# Side-chain substitutions in a nanobody directed at WhiB

The target is the transcriptional regulator WhiB from Actinomycetes, or possibly one domain of it, and the binder is a nanobody (VHH).

Target sequence: MDWELAACRDHDPELFFPVTSLGPGSAQLAAAKAVCASCPIQRGCLQWAMDTGQEAGVWGGTSEDDRRAMRRASRVGTAAA

Starting binder: QVQLQESGGGLVQAGGSLRLSCAASRSIVSINIINWYRQPPGMQRELVATIIRSGRTTYADSVKGRFTISRDRARNTVYLQMNSLKPEDTGVYYCNAIELGGGSYPREEYWGQGTQVTVSS

In silico complex, binder last:
């Protein structure tokens, strides 16, 4: 993982830790995701967050809720096979 | 470099309580994310609780309402208060700290050696 290429390096870390109780369409969450959308290591960053189980924060363009849903989908698919 | 040392583990009966401590070798003010993980026997390590720099906390569903993560910046220590313990809480508990270099970029990551928690029925 080449973390030195991360697009978020020049941004305040606080931007990437939105309050989870904010309603849908939070401007902070959307802004953090927009930074990740331009990130050349977006996929690798997401994989790292999934592998380490990160709950809080925006990683690889995903929120906590996004990653929780991704984990659930993966386990259901595996169990059904 | 930050060194993390867990303590407070042991054998406890179901329904009991334990408080785990994670002592850091230097100030934890710059640390952005502090986690407790656990590894049950024969299972994958799983995230239990998180406290971020702002003080906001999150918990795994399996421990919500029973466990509380907290920190004491003056003592450079993070705690995990575990109440209403169940045999399924048995495992090795690890403290983990992440220092961000900007955005959510994990510049440095630190792990303790772990402390055993055994909950008997």
């Amino acid at each position: 993982m080449d973390w030195e290429l991360a697009a978020c390096r020049d941004h305040d870390p606080e931007l990437f830790f939105p309050v989870t109780s904010l309603g849908p369409g939070s401007a902070q969450l959307a802004a953090a995701k927009a930074v990740c959308a331009s990130c050349p290591i977006q996929r690798g960053c997401l994989q790292w967050a999934m592998d380490t189980g990160q709950e809080a924060g925006v990683w690889g363009g995903t929120s906590e809720d996004d990653r929780r849903a991704m984990r659930r989908a993966s386990r259901v698919g595996t169990a059904a096979a | 470099q930050v060194q993390l040392q867990e303590s407070g583990g042991g054998l406890v009966q179901a329904g009991g309580s334990l408080r785990l401590s994670c002592a850091a070798s230097r100030s934890i003010v710059s640390i952005n994310i502090i986690n407790w993980y656990r590894q049950p026997p024969g299972m994958q390590r799983e995230l239990v609780a998180t406290i971020i720099r702002s003080g906001r906390t999150t918990y795994a569903d399996s421990v919500k309402g029973r466990f509380t993560i907290s920190r004491d910046r003056a003592r450079n220590t993070v705690y995990l208060q575990m109440n209403s313990l169940k045999p399924e809480d048995t495992g090795v508990y690890y403290c983990n700290a992440i220092e961000l270099g900007g955005g959510s970029y994990p510049r440095e990551e630190y792990w303790g050696q772990g402390t055993q928690v055994t909950v008997s029925s």

The site spans helices and loops, combining aromatic target residues (W3, F16, F17, W48, W59) with polar ones such as E14, Q54 and R68. The binder initially meets it through all three CDR loops and part of its framework. Residues are numbered sequentially along each chain, not by an antibody scheme. All structures and binding changes are computed, not measured.

## The CDR2 edge

S54N, applied to the starting binder, yields a tighter predicted binder of the target. The serine only grazes target E14, whereas asparagine hydrogen-bonds to the backbone of target F17 and rests against V19. Binder I52 also gains contact with target A56, and binder R56 with target V19 and T20. The longer polar side chain plausibly reaches partners that serine cannot. This variant becomes the running best.

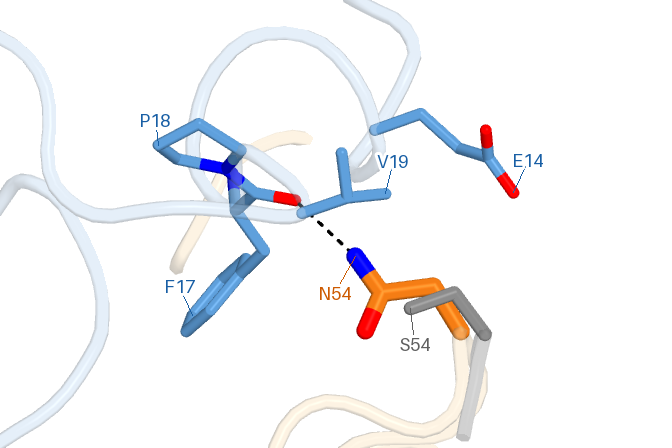
S54N near target E14, F17, P18 and V19, with the old side chain gray, the new one orange and target residues blue. Throughout, dashed lines are the polar contacts of just the one model drawn; the text goes by what most predictions agree on, which may be fewer bonds.

## The contact with target W3

Following Y105K, the complex shows impaired predicted binding. Tyrosine lies against target W3 and R9. Lysine keeps W3, touches A6 and forms a salt bridge with E4, but gives up R9. The charge pair apparently does not repay the loss of a broad ring, so Y105 stays.

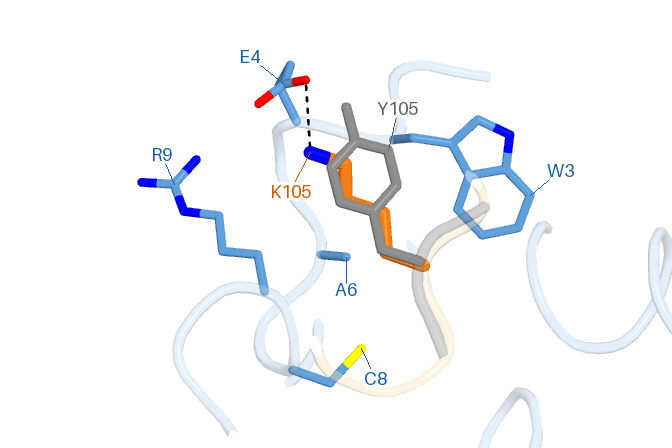
Y105K with target W3, E4, A6, C8 and R9.

## Around target F17

If I33S is introduced, binding is expected to weaken sharply. In CDR1, isoleucine sits against target F17 and W59, and the serine variant cannot be placed reliably on the target. A small hydroxyl side chain probably leaves these rings without a nonpolar partner.

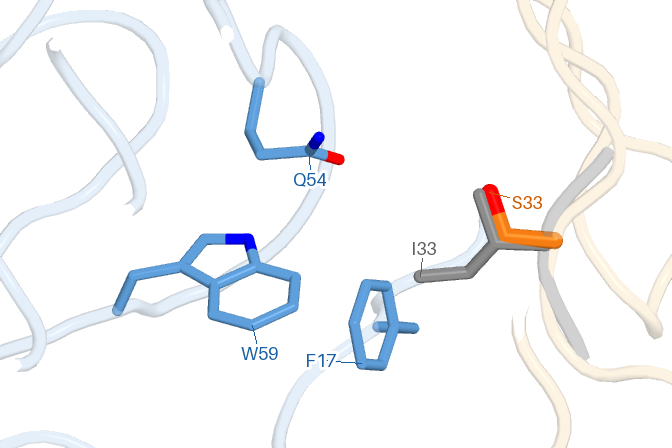
I33S, overlaid on the earlier design's pose, with target F17, Q54 and W59.

Relative to the running best, I52Y is predicted to bind far worse. Tyrosine retains the isoleucine's contacts with target F17 and A56 and adds a hydrogen bond to the A56 backbone. Elsewhere, some contacts form, but binder Y37 loses its hydrogen bond to target Q54, and binder R56 leaves target V19 and S21. The larger ring may be accommodated only at its neighbors' expense.

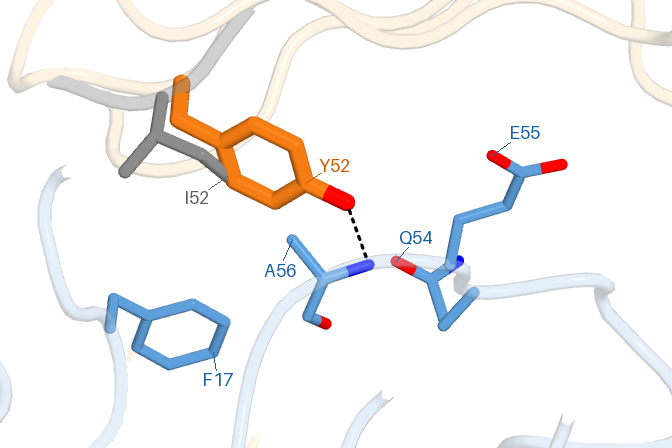
I52Y with target F17, Q54, E55 and A56.

## The CDR3 tip

S104G, applied to the running best, yields a far looser predicted binder. Serine contacts target F17 and W59 and hydrogen-bonds to the V58 backbone, while glycine leaves the model without a dependable binding arrangement. Removing the side chain probably empties this spot and loosens a loop already rich in glycine.

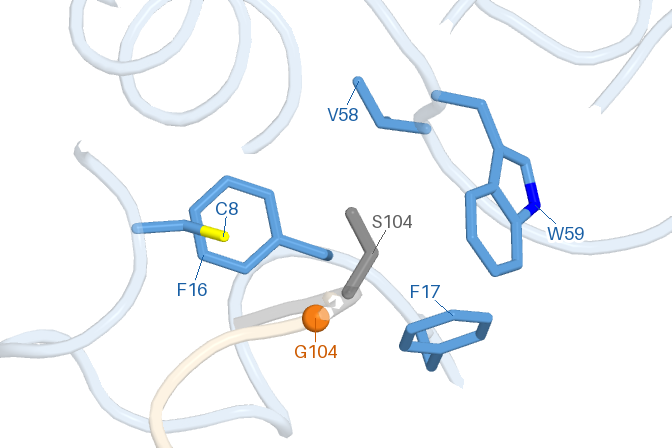
S104G with target C8, F16, F17, V58 and W59.

Following G102N, the complex shows severely impaired predicted binding. Glycine only brushes target C8, R9, H11 and P13, yet with asparagine the binder's placement becomes uncertain. Such light contacts do not explain the loss, although the loop may need glycine's small size or backbone freedom.

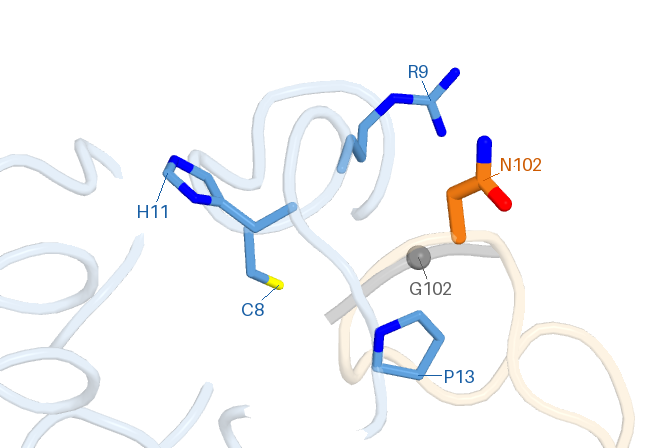
G102N with target C8, R9, H11 and P13.

## The CDR2 edge beside target V19

If N54Y is introduced, binding is expected to weaken greatly. The asparagine's hydrogen bond to the target F17 backbone disappears, and tyrosine makes only glancing contact with V19. A compact polar group seems to suit this edge better than a large ring.

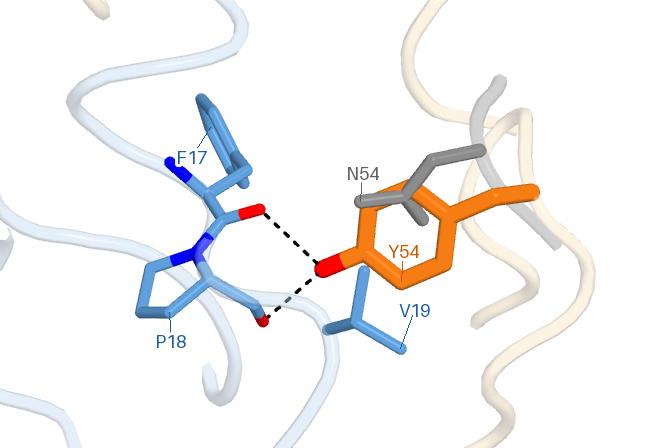
N54Y with target F17, P18 and V19.

## Between target F16, F17 and W59

Relative to the running best, S104T is predicted to bind about the same. Threonine preserves the hydrogen bond to the target V58 backbone and the contacts with F17 and W59, and adds F16. Binder L47 gains target Q54, but binder I52 loses target A56, and binder N54 loses target F17 and V19. These changes may offset one another, and serine stays.

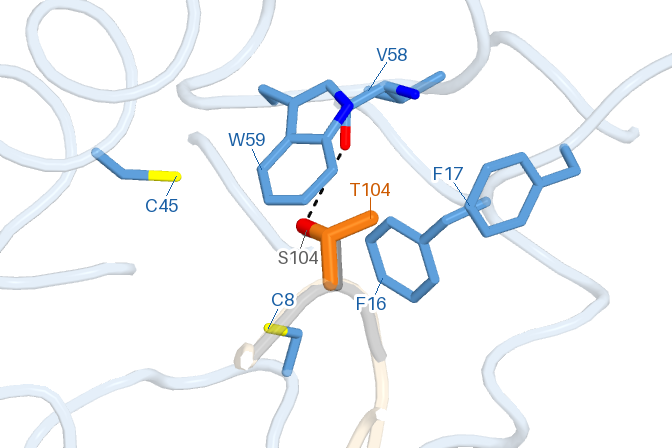
S104T with target C8, F16, F17, C45, V58 and W59.

S104M, applied to the running best, yields a tighter predicted binder. Methionine gives up the hydrogen bond to target V58 and lies against F16, F17 and W59, suggesting that nonpolar bulk is worth more here than a hydroxyl. Binder N54 exchanges target F17 and V19 for a hydrogen bond to E14. Binder L47 gains target G53 and Q54, while binder I52 loses target A56. The substitution is carried forward.

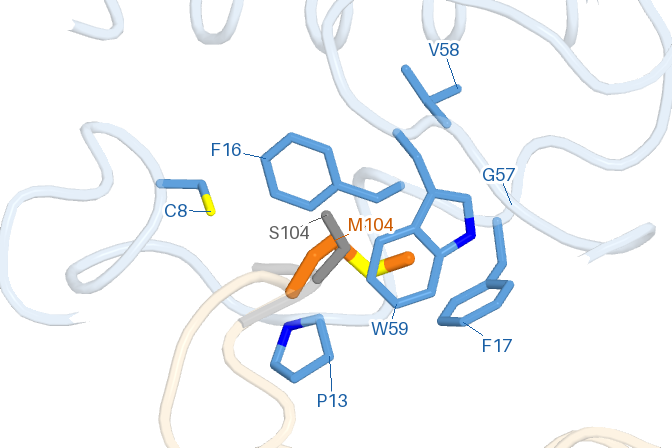
S104M with target C8, P13, F16, F17, G57, V58 and W59.

Following M104E, the complex shows greatly impaired predicted binding. The contacts of methionine with target F16, F17 and W59 give way to an arrangement too uncertain to interpret. Glutamate is similar in length, so the likely cost is burying a charge among aromatic rings.

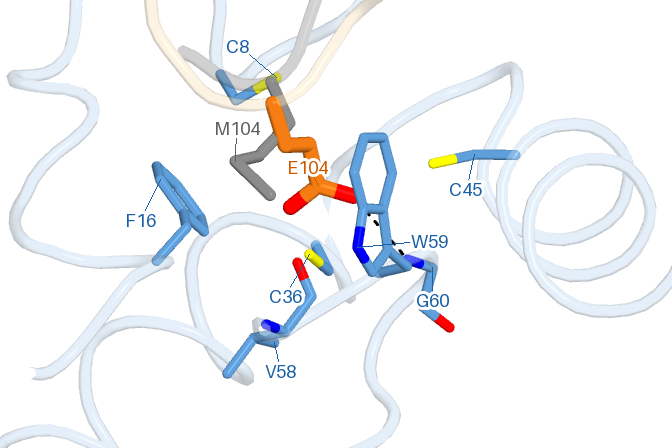
M104E with target C8, F16, C36, C45, V58, W59 and G60.

If M104I is introduced, binding is expected to improve. Isoleucine keeps all of methionine's aromatic partners and also reaches target C8. Binder P106 gains contact with target W59, although binder Y37 no longer rests on target T52 and binder R56 loses a hydrogen bond to the target P18 backbone. A branched, less flexible side chain may fill this pocket more snugly. This variant becomes the running best.

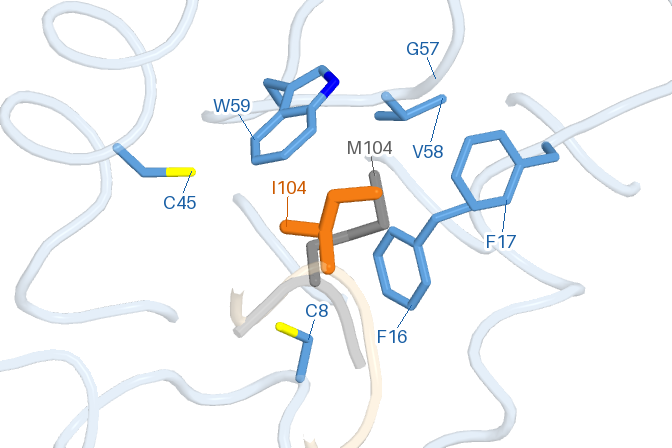
M104I with target C8, F16, F17, C45, G57, V58 and W59.

## CDR3 along target C8 to P13

Relative to the running best, G103M is predicted to bind far worse. The glycine backbone hydrogen-bonds to the backbones of target C8 and H11, and no trustworthy complex emerges with methionine. Such a close approach of main chains probably leaves little room for a side chain.

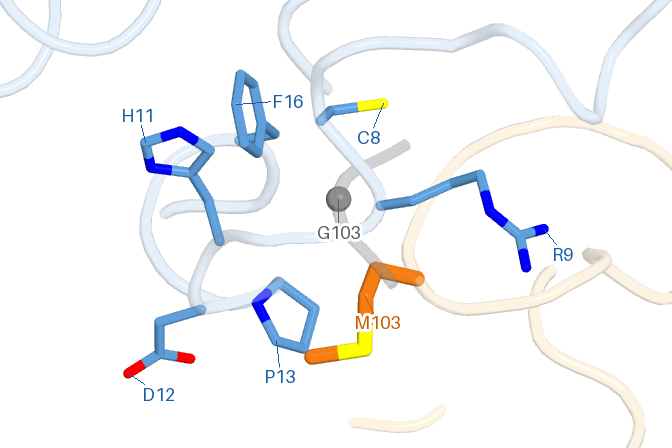
G103M with target C8, R9, H11, D12, P13 and F16.

G103S, applied to the same binder, yields a far looser predicted binder. The backbone pairing with target C8 and H11 is again replaced by an uncertain placement. Because serine is small and polar, the result points to a need for glycine itself, perhaps for the backbone angles it allows.

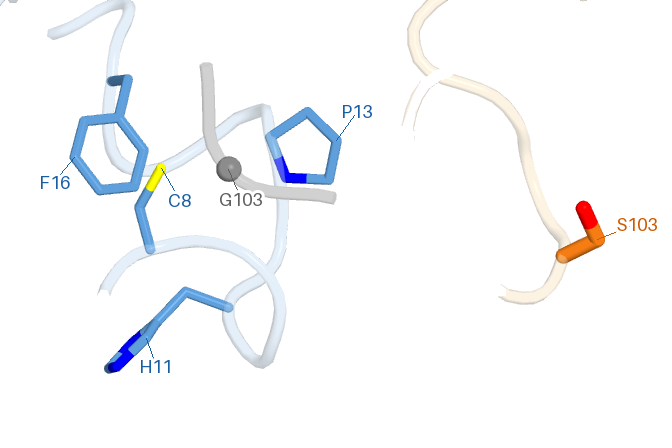
G103S, overlaid on the earlier design's pose, with target C8, H11, P13 and F16.

Following G102W, the complex shows severely impaired predicted binding. Where glycine skims target C8, R9, H11 and P13, tryptophan leaves the binder without a well-defined position. Together with G102N, this suggests that the sparse contacts do not signal space to fill.

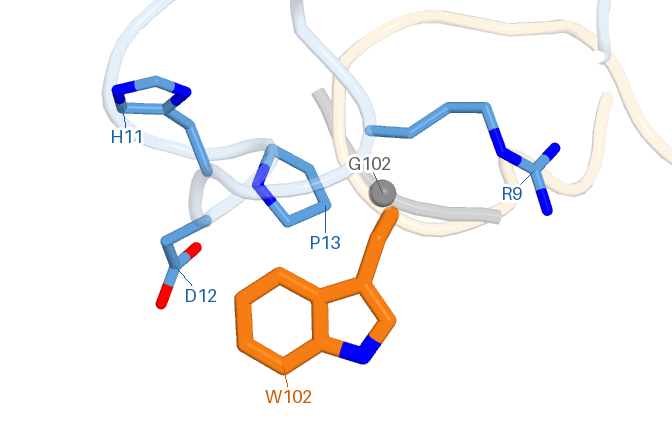
G102W with target R9, H11, D12 and P13.

## The CDR2 edge beside target E14

If N54Y is introduced into the binder now carrying I104, binding is expected to weaken. Tyrosine replaces the asparagine's hydrogen bond to target E14 with simple contact, and binder L47 loses target Q54. The penalty is smaller than it is alongside S104, but in both settings the ring displaces a hydrogen bond.

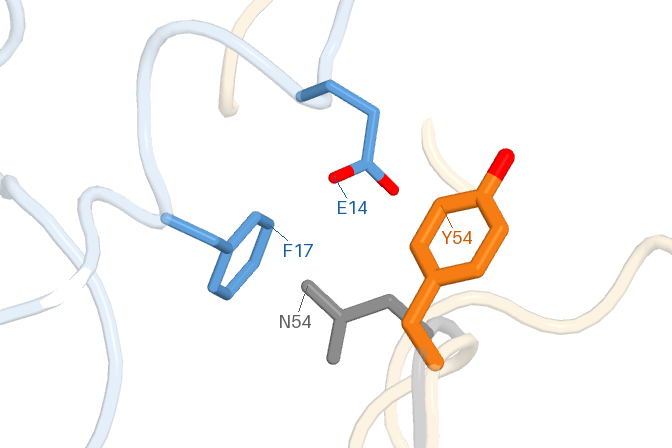
N54Y with target E14 and F17.

## The backbone pairing with target C8 and H11

Relative to the running best, G103L is predicted to bind far worse. As with methionine and serine, the model cannot settle on a complex. Leucine presumably disturbs the close approach that lets glycine hydrogen-bond to the backbones of target C8 and H11.

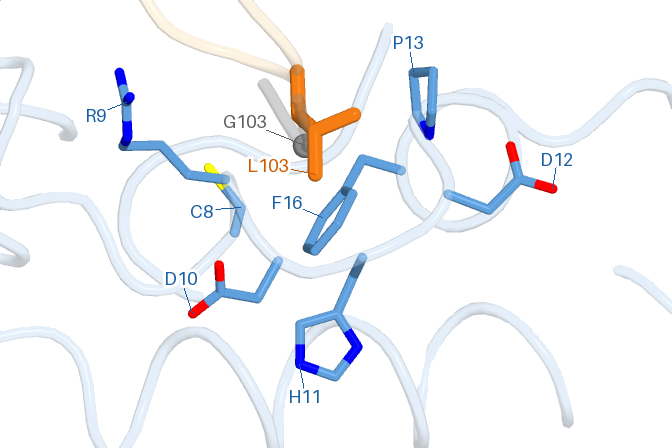
G103L with target C8, R9, D10, H11, D12, P13 and F16.

## What the interface favors

The best design overall carries S54N + S104I. It is predicted to bind far better than the starting nanobody, and its modelled interface is moderately confident.

Final binder: QVQLQESGGGLVQAGGSLRLSCAASRSIVSINIINWYRQPPGMQRELVATIIRNGRTTYADSVKGRFTISRDRARNTVYLQMNSLKPEDTGVYYCNAIELGGGIYPREEYWGQGTQVTVSS

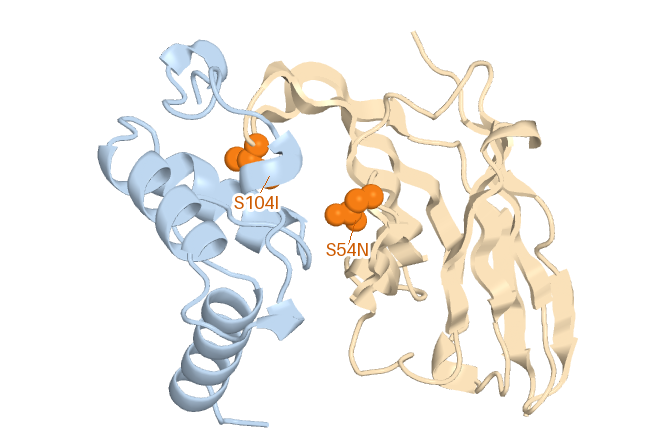
The final complex, with the target pale blue, the binder pale orange and side chains that differ from the start as orange spheres.

The predictions favor nonpolar side chains against the target's aromatic surface. Binder position 104 does best with isoleucine, followed by methionine, against target F16, F17 and W59, and tolerates neither glycine nor glutamate. Isoleucine is also preferred to serine at binder position 33 and to tyrosine at 52. Nearer the edges, tyrosine is favored over lysine at 105, and a hydrogen-bonding asparagine over serine or tyrosine at 54.

Binder L100 and P106 add nonpolar contacts, while framework Y37, L47 and D61 engage target T52 to E55 and R68, but these positions are untested. So is binder K64, whose positive charge lies near target R68.

The predictions also favor keeping binder G102 and G103, where CDR3 runs close to the target backbone and every side chain tried is very costly. They argue against accepting a new hydrogen bond or salt bridge at the expense of existing fit, as in I52Y and Y105K.